# Side-chain swaps in a minibinder for a DjlA N-terminal domain

The target is a protein from Rhodobacterales that contains a co-chaperone DjlA N-terminal domain. Its site is mostly helical, with adjoining loops, and mixes hydrophobic and charged side chains.

Target sequence: MLTSLFKKLTNSNETPLSTSDTSLALAVLMVRIARSDDDYDSVEIDQIDTVISQHFKLSATDAKQIRTQAEELEKVAPDTVRFTRTIKDGVPFEDRVGIVKALWSVVLADGARDENEDGFMRLVANLLGVNDRDSAFARQEAQAAQS

Starting minibinder, 94 residues: QEVFPLELLIYEVDYDSGPEADWNLKLHAVLTKDGKKYELFIMQHSDSGKYKAIVHPVGSKLYETDELFDTYQDAKKALAKLAKEKVNIVLEVQ

Computed backbone of the complex, before any changes:
């Protein structure tokens, strides 16, 4: 699983992506976003695990395992664009707004607005091909779901 | 003063985000200074064809140019200016 994504990240040739490749790439992006303010704590970790479990219909144990793998990969990954490309290749456009909403839910997990995360999140949404209007709407939906 | 040659740091050019994207990636570069990673971007607006530059110290505030530029070369110069002004990184551009 991780070996397959590493191969795709080191090889410019296109290879069809599995759902597990997409879940790991999303987890890496969520981790990088959550680390963007040096405040990576249990609230954001729990939200990442929840998003993985719900979005990919995985057990809590499997979600934590993917997140742990994503944490290691995020540390060594040279660039963000390889992960947005993996998701873009593995997720049809009509489903990518849901991915952006999931990313916003991590940004918003502690309830506080953080401009450091907002700017990077807008860039990531654009790299996924989701325009600013749809991203802003996805943010509003993610915020409304968090009470 | 350490100088970072931009052309040797490029990871990606001409990444097509798709027909719905407002911005497409024209340059993505990565460098490390004093143990901190920086991602550099030039983006092109899908409708106007104009460019903006972005400097992102990973884990910190993302900076972008306030104005848009007519050419890729002007955006590269703006990227170098933005990097020097916001994060004290000297880029050499071709």
């Amino acid at each position: 699983m991780l070996t397959s994504l590493f191969k795709k990240l080191t090889n410019s040739n296109e290879t069809p992506l599995s759902t597990s490749d997409t879940s790991l790439a999303l987890a890496v992006l969520m981790v990088r976003i959550a680390r963007s303010d040096d405040d990576y704590d249990s609230v954001e970790i729990d939200q990442i695990d929840t998003v993985i479990s719900q979005h990919f219909k995985l057990s809590a144990t499997d979600a934590k395992q993917i997140r742990t793998q994503a944490e290691e990969l995020e540390k060594v990954a040279p660039d963000t664009v390889r992960f947005t490309r993996t998701i873009k290749d593995g997720v049809p456009f009509e489903d990518r707004v849901g991915i952006v909403k999931a990313l916003w839910s991590v940004v918003l997990a502690d309830g506080a607005r953080d401009e450091n995360e907002d700017g990077f999140m807008r860039l990531v949404a654009n790299l996924l091909g989701v325009n600013d209007r749809d991203s802003a709407f996805a943010r509003q939906e993610a915020q409304a779901a968090q009470s | 003063q350490e100088v970072f040659p931009l052309e040797l740091l490029i990871y990606e050019v001409d990444y097509d985000s798709g027909p719905e994207a407002d911005w497409n990636l024209k340059l993505h570069a990565v460098l490390t200074k004093d143990g901190k990673k920086y991602e550099l971007f030039i983006m092109q607006h899908s409708d106007s064809g104009k460019y903006k530059a972005i400097v992102h110290p990973v884990g910190s505030k993302l900076y972008e140019t306030d104005e848009l530029f007519d050419t890729y070369q002007d955006a590269k110069k703006a990227l170098a200016k933005l990097a020097k002004e916001k994060v004290n990184i000297v880029l050499e551009v071709q």

All structures and binding outcomes here are computed, not measured. Each mutant is built on and compared with the template, the best design so far.

## Alanine in place of Ile54 and Gly59

Binder Ile54 grazes target Leu123, and Gly59 brushes the target from Arg35 to Asp38. When both swaps are applied, predicted binding should persist essentially unchanged. Ala59 rests on target Ser36, while Ala54 makes no lasting contact. Both positions seem peripheral.

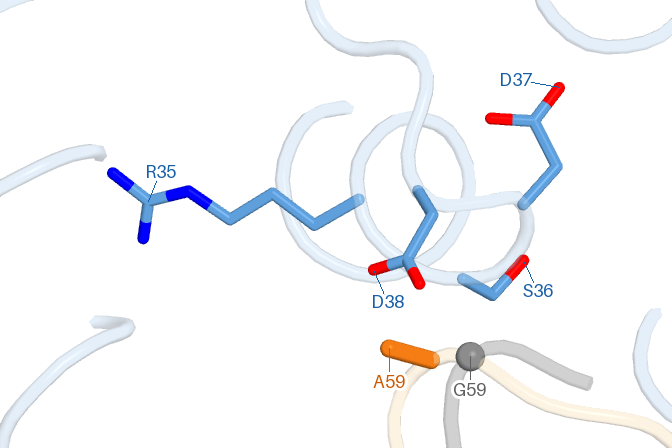
Alanine in place of Gly59 near target Arg35 to Asp38, with the old side chain gray, the new one orange and target residues blue. Only one of the repeated predictions is pictured each time, with dashes for its possible hydrogen bonds; some don't hold up in repeat predictions, and the text doesn't count them.

## Glutamate in place of Tyr11, asparagine in place of Ser17 and Glu20

Tyr11 lies against target Pro78 and Asp79, Ser17 hydrogen-bonds to the target's Asn126 backbone, and Glu20 rests on target Phe93. Should these swaps be adopted, the target is expected to be held about equally tightly.

Glu11 forms a salt bridge with target Arg82 but sits near the like-charged Asp79. Asn17 adds packing on target Asn126 and Leu127, and Asn20 bonds to target Asn131. Binder Tyr15 and Asp16 lose hydrogen bonds, so gains and losses may cancel.

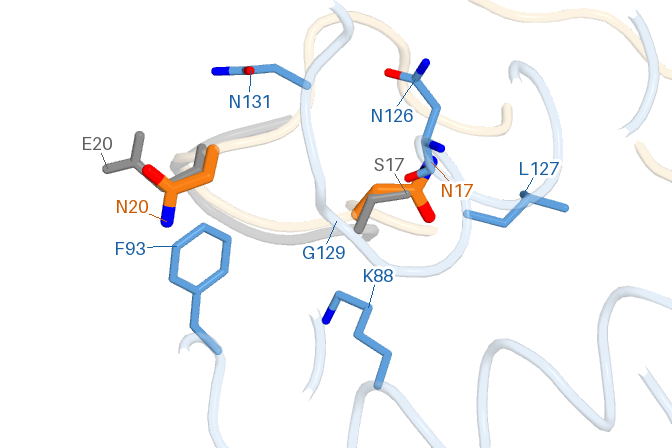
Asparagine in place of Ser17 and Glu20, with target Lys88, Phe93, Asn126, Leu127 and Asn131.

## Lysine in place of Ala21, valine in place of Leu62

Ala21 touches target Gly129, and Leu62 covers target Phe120 and Leu123. The prediction for this pair: likely a far poorer binder than the template.

Lys21 still meets Gly129, while Val62 touches target Gly119 and Phe120 but misses Leu123. Binder Met43 also leaves Leu123, and Ser17 and Asp22 lose hydrogen bonds. This wider loosening may explain the drop, but cannot be assigned to either swap.

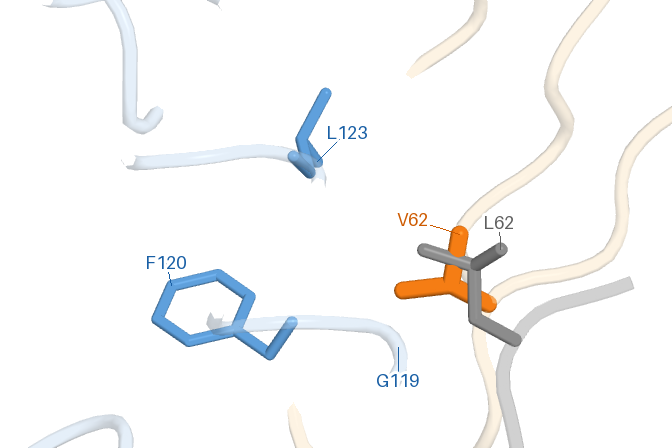
Valine in place of Leu62, with target Gly119, Phe120 and Leu123.

## Tryptophan in place of Val30, serine in place of His56, tyrosine in place of Lys61

Val30 contacts target Pro78 and Asp79, His56 lies on target Phe120, and Lys61 skims target Asn116. On this prediction, the swaps would make binding weaker.

Tyr61 settles against Asn116, but Trp30 keeps only Pro78, and little Ser56 scarcely reaches Phe120. Losing the histidine ring's cover over that aromatic side chain is one plausible cost.

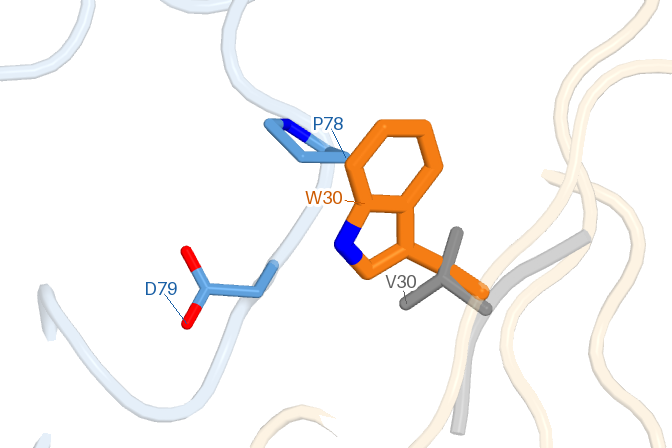
Tryptophan in place of Val30, with target Pro78 and Asp79.

## Serine in place of Val13, phenylalanine in place of Lys37

Val13 has no stable target contact. Lys37 hydrogen-bonds to the target's Ala77 backbone but sits near the positive target Arg32. Probably, this mutant binds more tightly in the model, and it becomes the template.

Phe37 packs against target Pro78, while Ser13 stays clear of the target. Trading charge repulsion for a ring against proline is the likely benefit, though neither swap is tested alone.

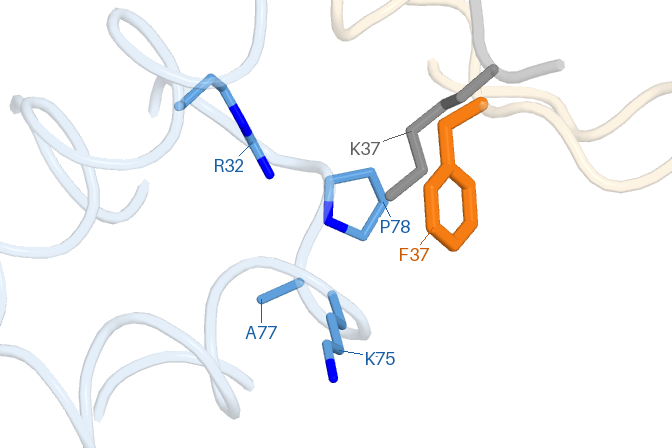
Phenylalanine in place of Lys37, with target Arg32, Lys75, Ala77 and Pro78.

## Asparagine in place of Trp23, aspartate in place of Phe41

Trp23 rests on target Asn126 and bonds to it through the binder backbone. Phe41 sits on target Leu123. This mutant is predicted to be less able to bind.

Asn23 keeps the bond without the packing, Asp41 hardly reaches Leu123, and binder Leu62 slips off target Phe120. Small polar side chains probably cannot replace the surface of two rings.

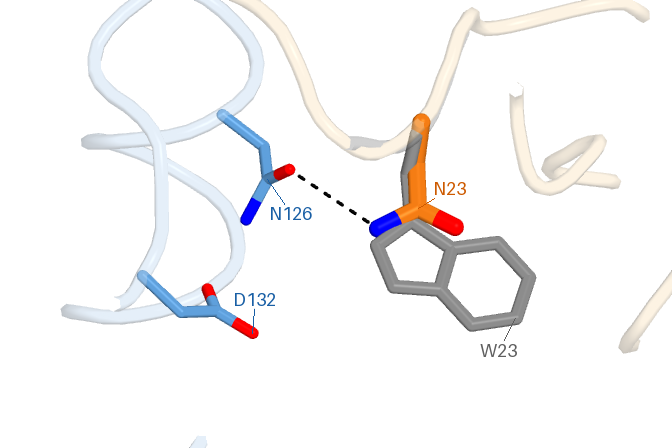
Asparagine in place of Trp23, with target Asn126 and Asp132.

## Glutamine in place of Leu8, asparagine in place of Ser17, glutamate in place of Leu68

Neither leucine holds the target, while Ser17 hydrogen-bonds to target Lys88 and the Asn126 backbone. When these swaps are applied, predicted binding should strengthen, so all three enter the template.

Asn17 keeps both bonds, and its longer side chain adds packing on target Asn126 and Leu127. Gln8 and Glu68 make no steady contact. The packing may help, but Asn17 brought no net gain with its earlier partners, so the credit remains shared.

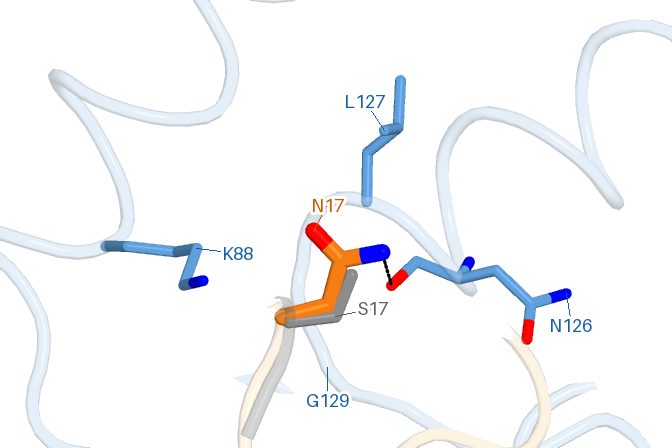
Asparagine in place of Ser17, with target Lys88, Asn126, Leu127 and Gly129.

## Glutamate in place of Asp22, methionine in place of Lys61

Asp22 touches target Asn131 and bonds to the backbone of Asp132, despite their like charges. Lys61 now rests on target Asn116. Should this pair be adopted, the target is expected to be held more weakly.

Glu22 repeats the aspartate's contacts, and Met61 adds target Glu115. However, binder Asn17 loses its packing on target Asn126, and Trp23 its bond there. The longer acid may unsettle that loop.

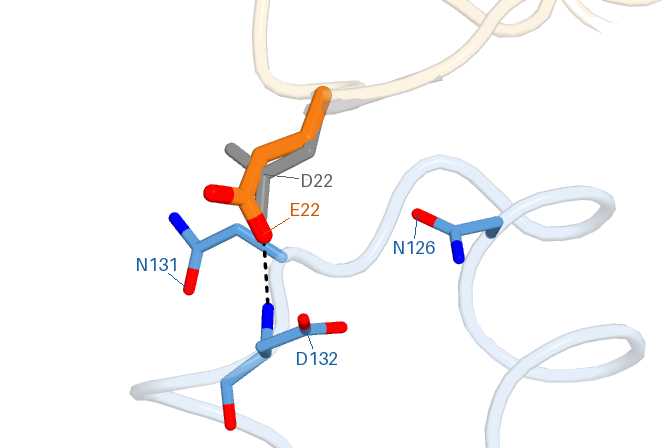
Glutamate in place of Asp22, with target Asn126, Asn131 and Asp132.

## Lysine in place of Glu39, glutamate in place of Phe41

Glu39, though near the negative target Asp79, hydrogen-bonds to both the backbone and side chain of target Thr80. Phe41 covers target Leu123. The prediction here: likely a far poorer binder than the template.

No reliable bound arrangement emerges, so new contacts cannot be read. Lysine cannot accept hydrogen bonds as a carboxylate does, and glutamate suits a leucine surface poorly. Either could contribute.

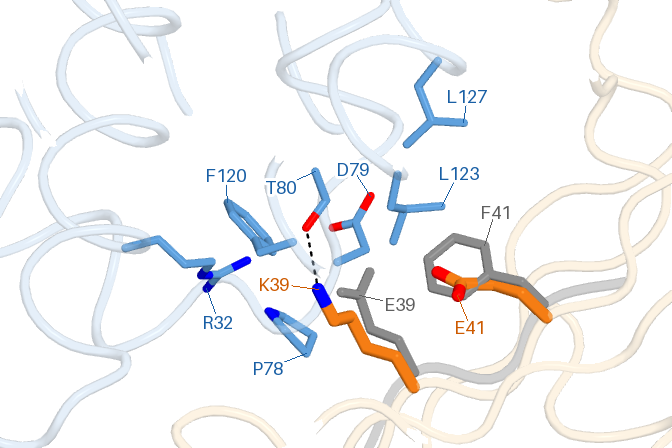
Lysine in place of Glu39 and glutamate in place of Phe41, with target Asp79, Thr80, Phe120 and Leu123.

## Tryptophan in place of His28, tyrosine in place of Glu39

His28 bonds to target Asp79 and touches Val81, beside Glu39's hold on target Thr80. On this prediction, the swaps would make binding much weaker.

The model cannot place this binder with confidence. Two bulky rings may crowd this polar patch while removing its hydrogen bonds.

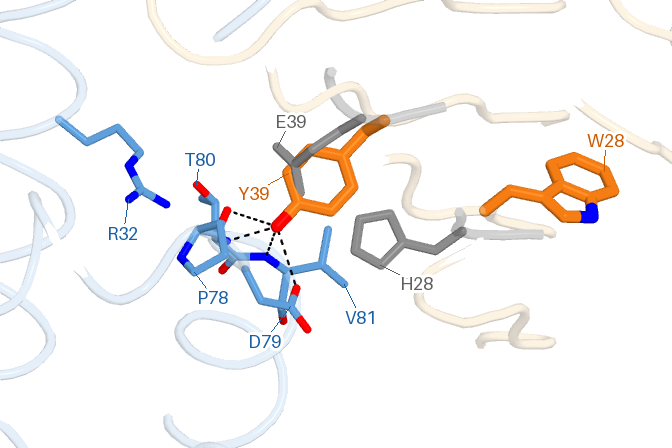
Tryptophan in place of His28 and tyrosine in place of Glu39, with target Pro78 to Val81.

## Aspartate in place of Asn17, leucine in place of Phe41, phenylalanine in place of Met43

Asn17 contacts target Lys88, Asn126 and Leu127, while Phe41 and Met43 share target Leu123. Probably, these swaps leave the modelled binder holding less tightly.

Asp17 forms a salt bridge with Lys88 but gives up Asn126 and Leu127. Phe43 spreads over Leu123, Asn126 and Leu127, whereas Leu41 only grazes Leu123 and target Val81. Binder Trp23 and His28 each lose a hydrogen bond. The additions apparently do not repay these losses.

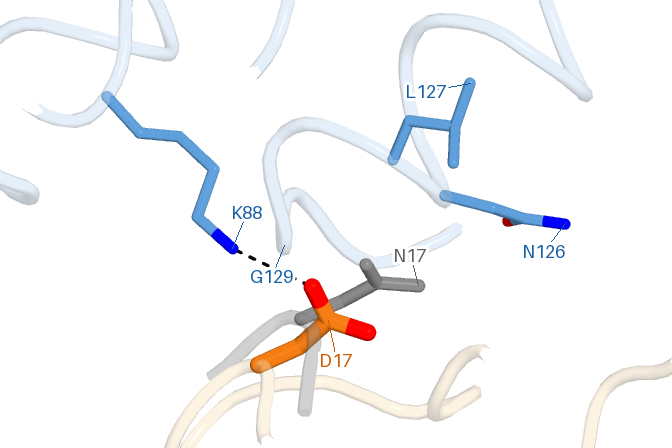
Aspartate in place of Asn17, with target Lys88, Asn126, Leu127 and Gly129.

## Arginine in place of Glu20, histidine in place of Glu39, aspartate in place of Lys61

Glu20 contacts target Phe93 and Asn131, Glu39 grips target Thr80, and Lys61 touches target Asn116. This mutant is predicted to be far less able to bind.

Arg20 preserves the old contacts, and Asp61 gains bonds to the target backbone at Ser36 and Asp118 to Phe120. His39 bonds to the target's Pro78 backbone and still touches Thr80, but loses both bonds to it. That loss is the likeliest cause, since the other large drops involving position 39 also remove the carboxylate.

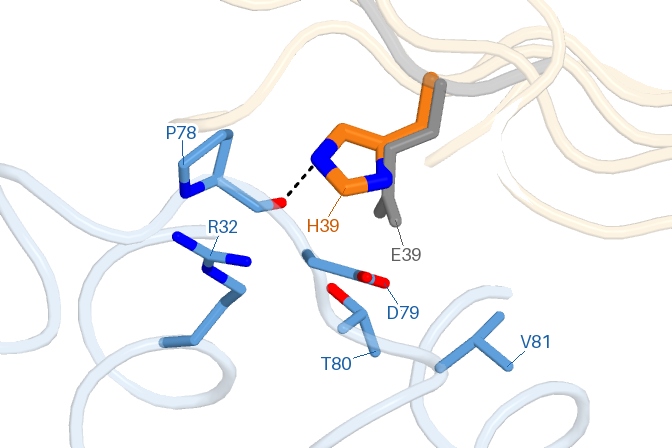
Histidine in place of Glu39, with target Arg32 and Pro78 to Val81.

## Isoleucine in place of Tyr11, aspartate in place of Glu20, valine in place of Ser46

Tyr11 touches target Asp79, Glu20 meets target Phe93 and Asn131, and Ser46 has no lasting contact. When these swaps are applied, predicted binding should stay about the same.

The contacts are unchanged too. Position 20 bonds to Asn131 through its backbone, which may explain why a shorter side chain serves.

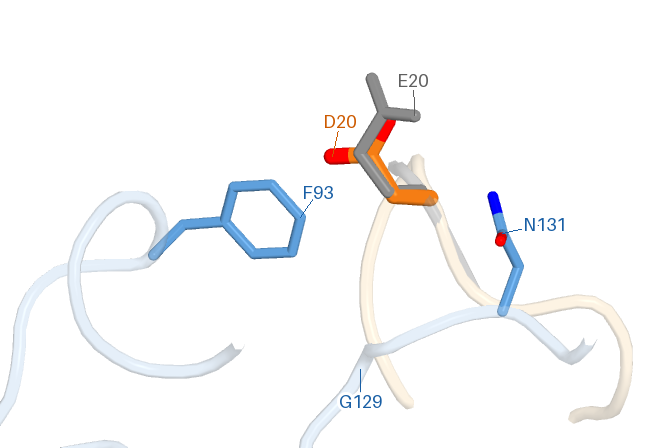
Aspartate in place of Glu20, with target Phe93, Gly129 and Asn131.

## Glutamate in place of Pro19, threonine in place of His28, proline in place of Lys61

Pro19 stays clear of the target, His28 engages target Asp79 and Val81, and Lys61 meets target Asn116. Should these swaps be adopted, the target is expected to be held about as tightly.

Glu19 remains clear, Pro61 keeps Asn116, and Thr28 retains only Val81. Binder Asn17 loses contacts, but Tyr15 gains target Val81, Thr84 and Lys88, perhaps compensating. The bond to Asp79 appears dispensable here.

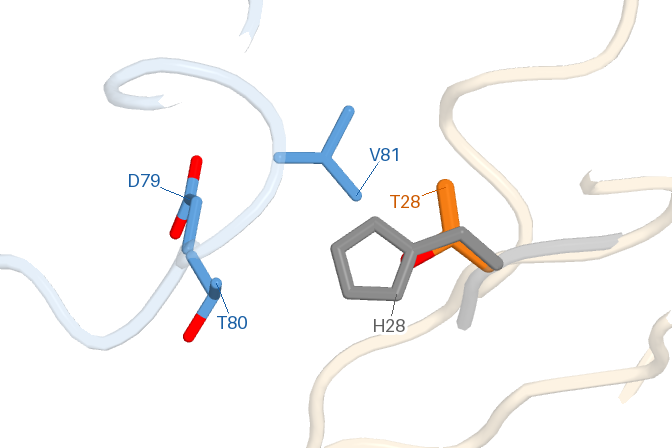
Threonine in place of His28, with target Asp79, Thr80 and Val81.

## Asparagine in place of Asp22, isoleucine in place of Leu62

Asp22 contacts target Asn131 and Asp132, and Leu62 spans target Gly119, Phe120 and Leu123. The prediction for this pair: likely on par with the template.

Asn22 removes the like-charge pairing and adds a backbone bond to target Asn126, while Ile62 lets go of Leu123. These effects may offset each other. Losing that one leucine contact therefore seems insufficient to explain the earlier Val62 mutant.

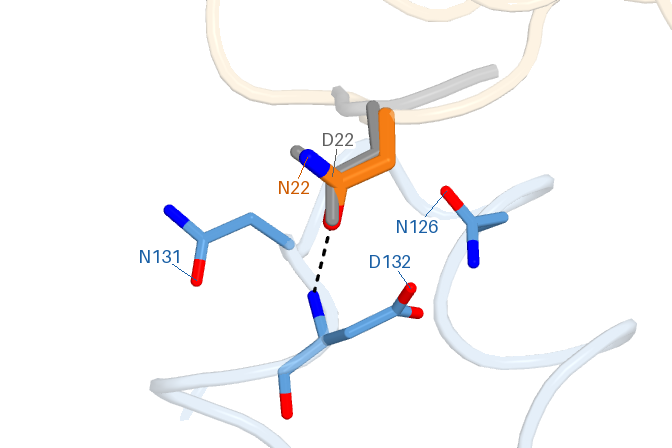
Asparagine in place of Asp22, with target Asn126, Asn131 and Asp132.

## The resulting design and what the target wants

The best design carries Gln8, Ser13, Asn17, Phe37 and Glu68. It is predicted to bind better than the start, with a confidently modelled interface.

Final sequence: QEVFPLEQLIYESDYDNGPEADWNLKLHAVLTKDGKFYELFIMQHSDSGKYKAIVHPVGSKLYETDEEFDTYQDAKKALAKLAKEKVNIVLEVQ

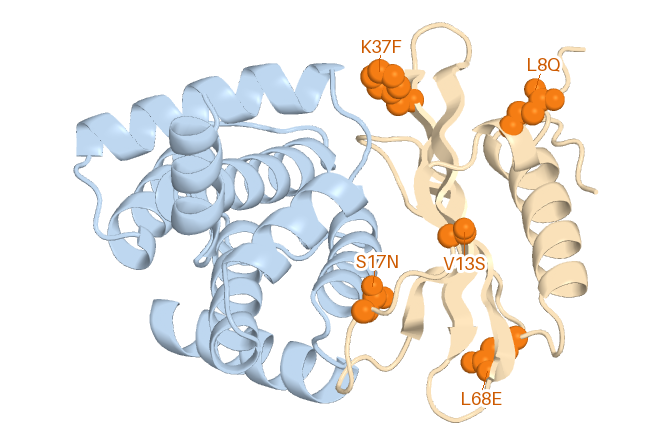
The final complex, target pale blue and binder pale orange, with side chains that differ from the start as orange spheres.

Every mutant combines swaps, so single-position preferences are inferences. The predictions most clearly favor keeping binder Glu39 bonded to target Thr80, with phenylalanine at 37 against target Pro78. They also favor broad packing over target Phe120 and Leu123, supplied by binder Phe41, Met43, His56 and Leu62. Around target Asn126, they favor a neutral amide at binder position 17, tryptophan at 23, and aspartate or asparagine at 22.

Binder positions 11 and 20 accept several side chains, and 28 accepts threonine. The predictions argue against replacing Glu39, shrinking or charging Phe41, and returning a positive charge to position 37 near target Arg32. They also caution against bulk at 28 and against pairing Lys21 with Val62. A new salt bridge is no reason to give up existing packing and hydrogen bonds.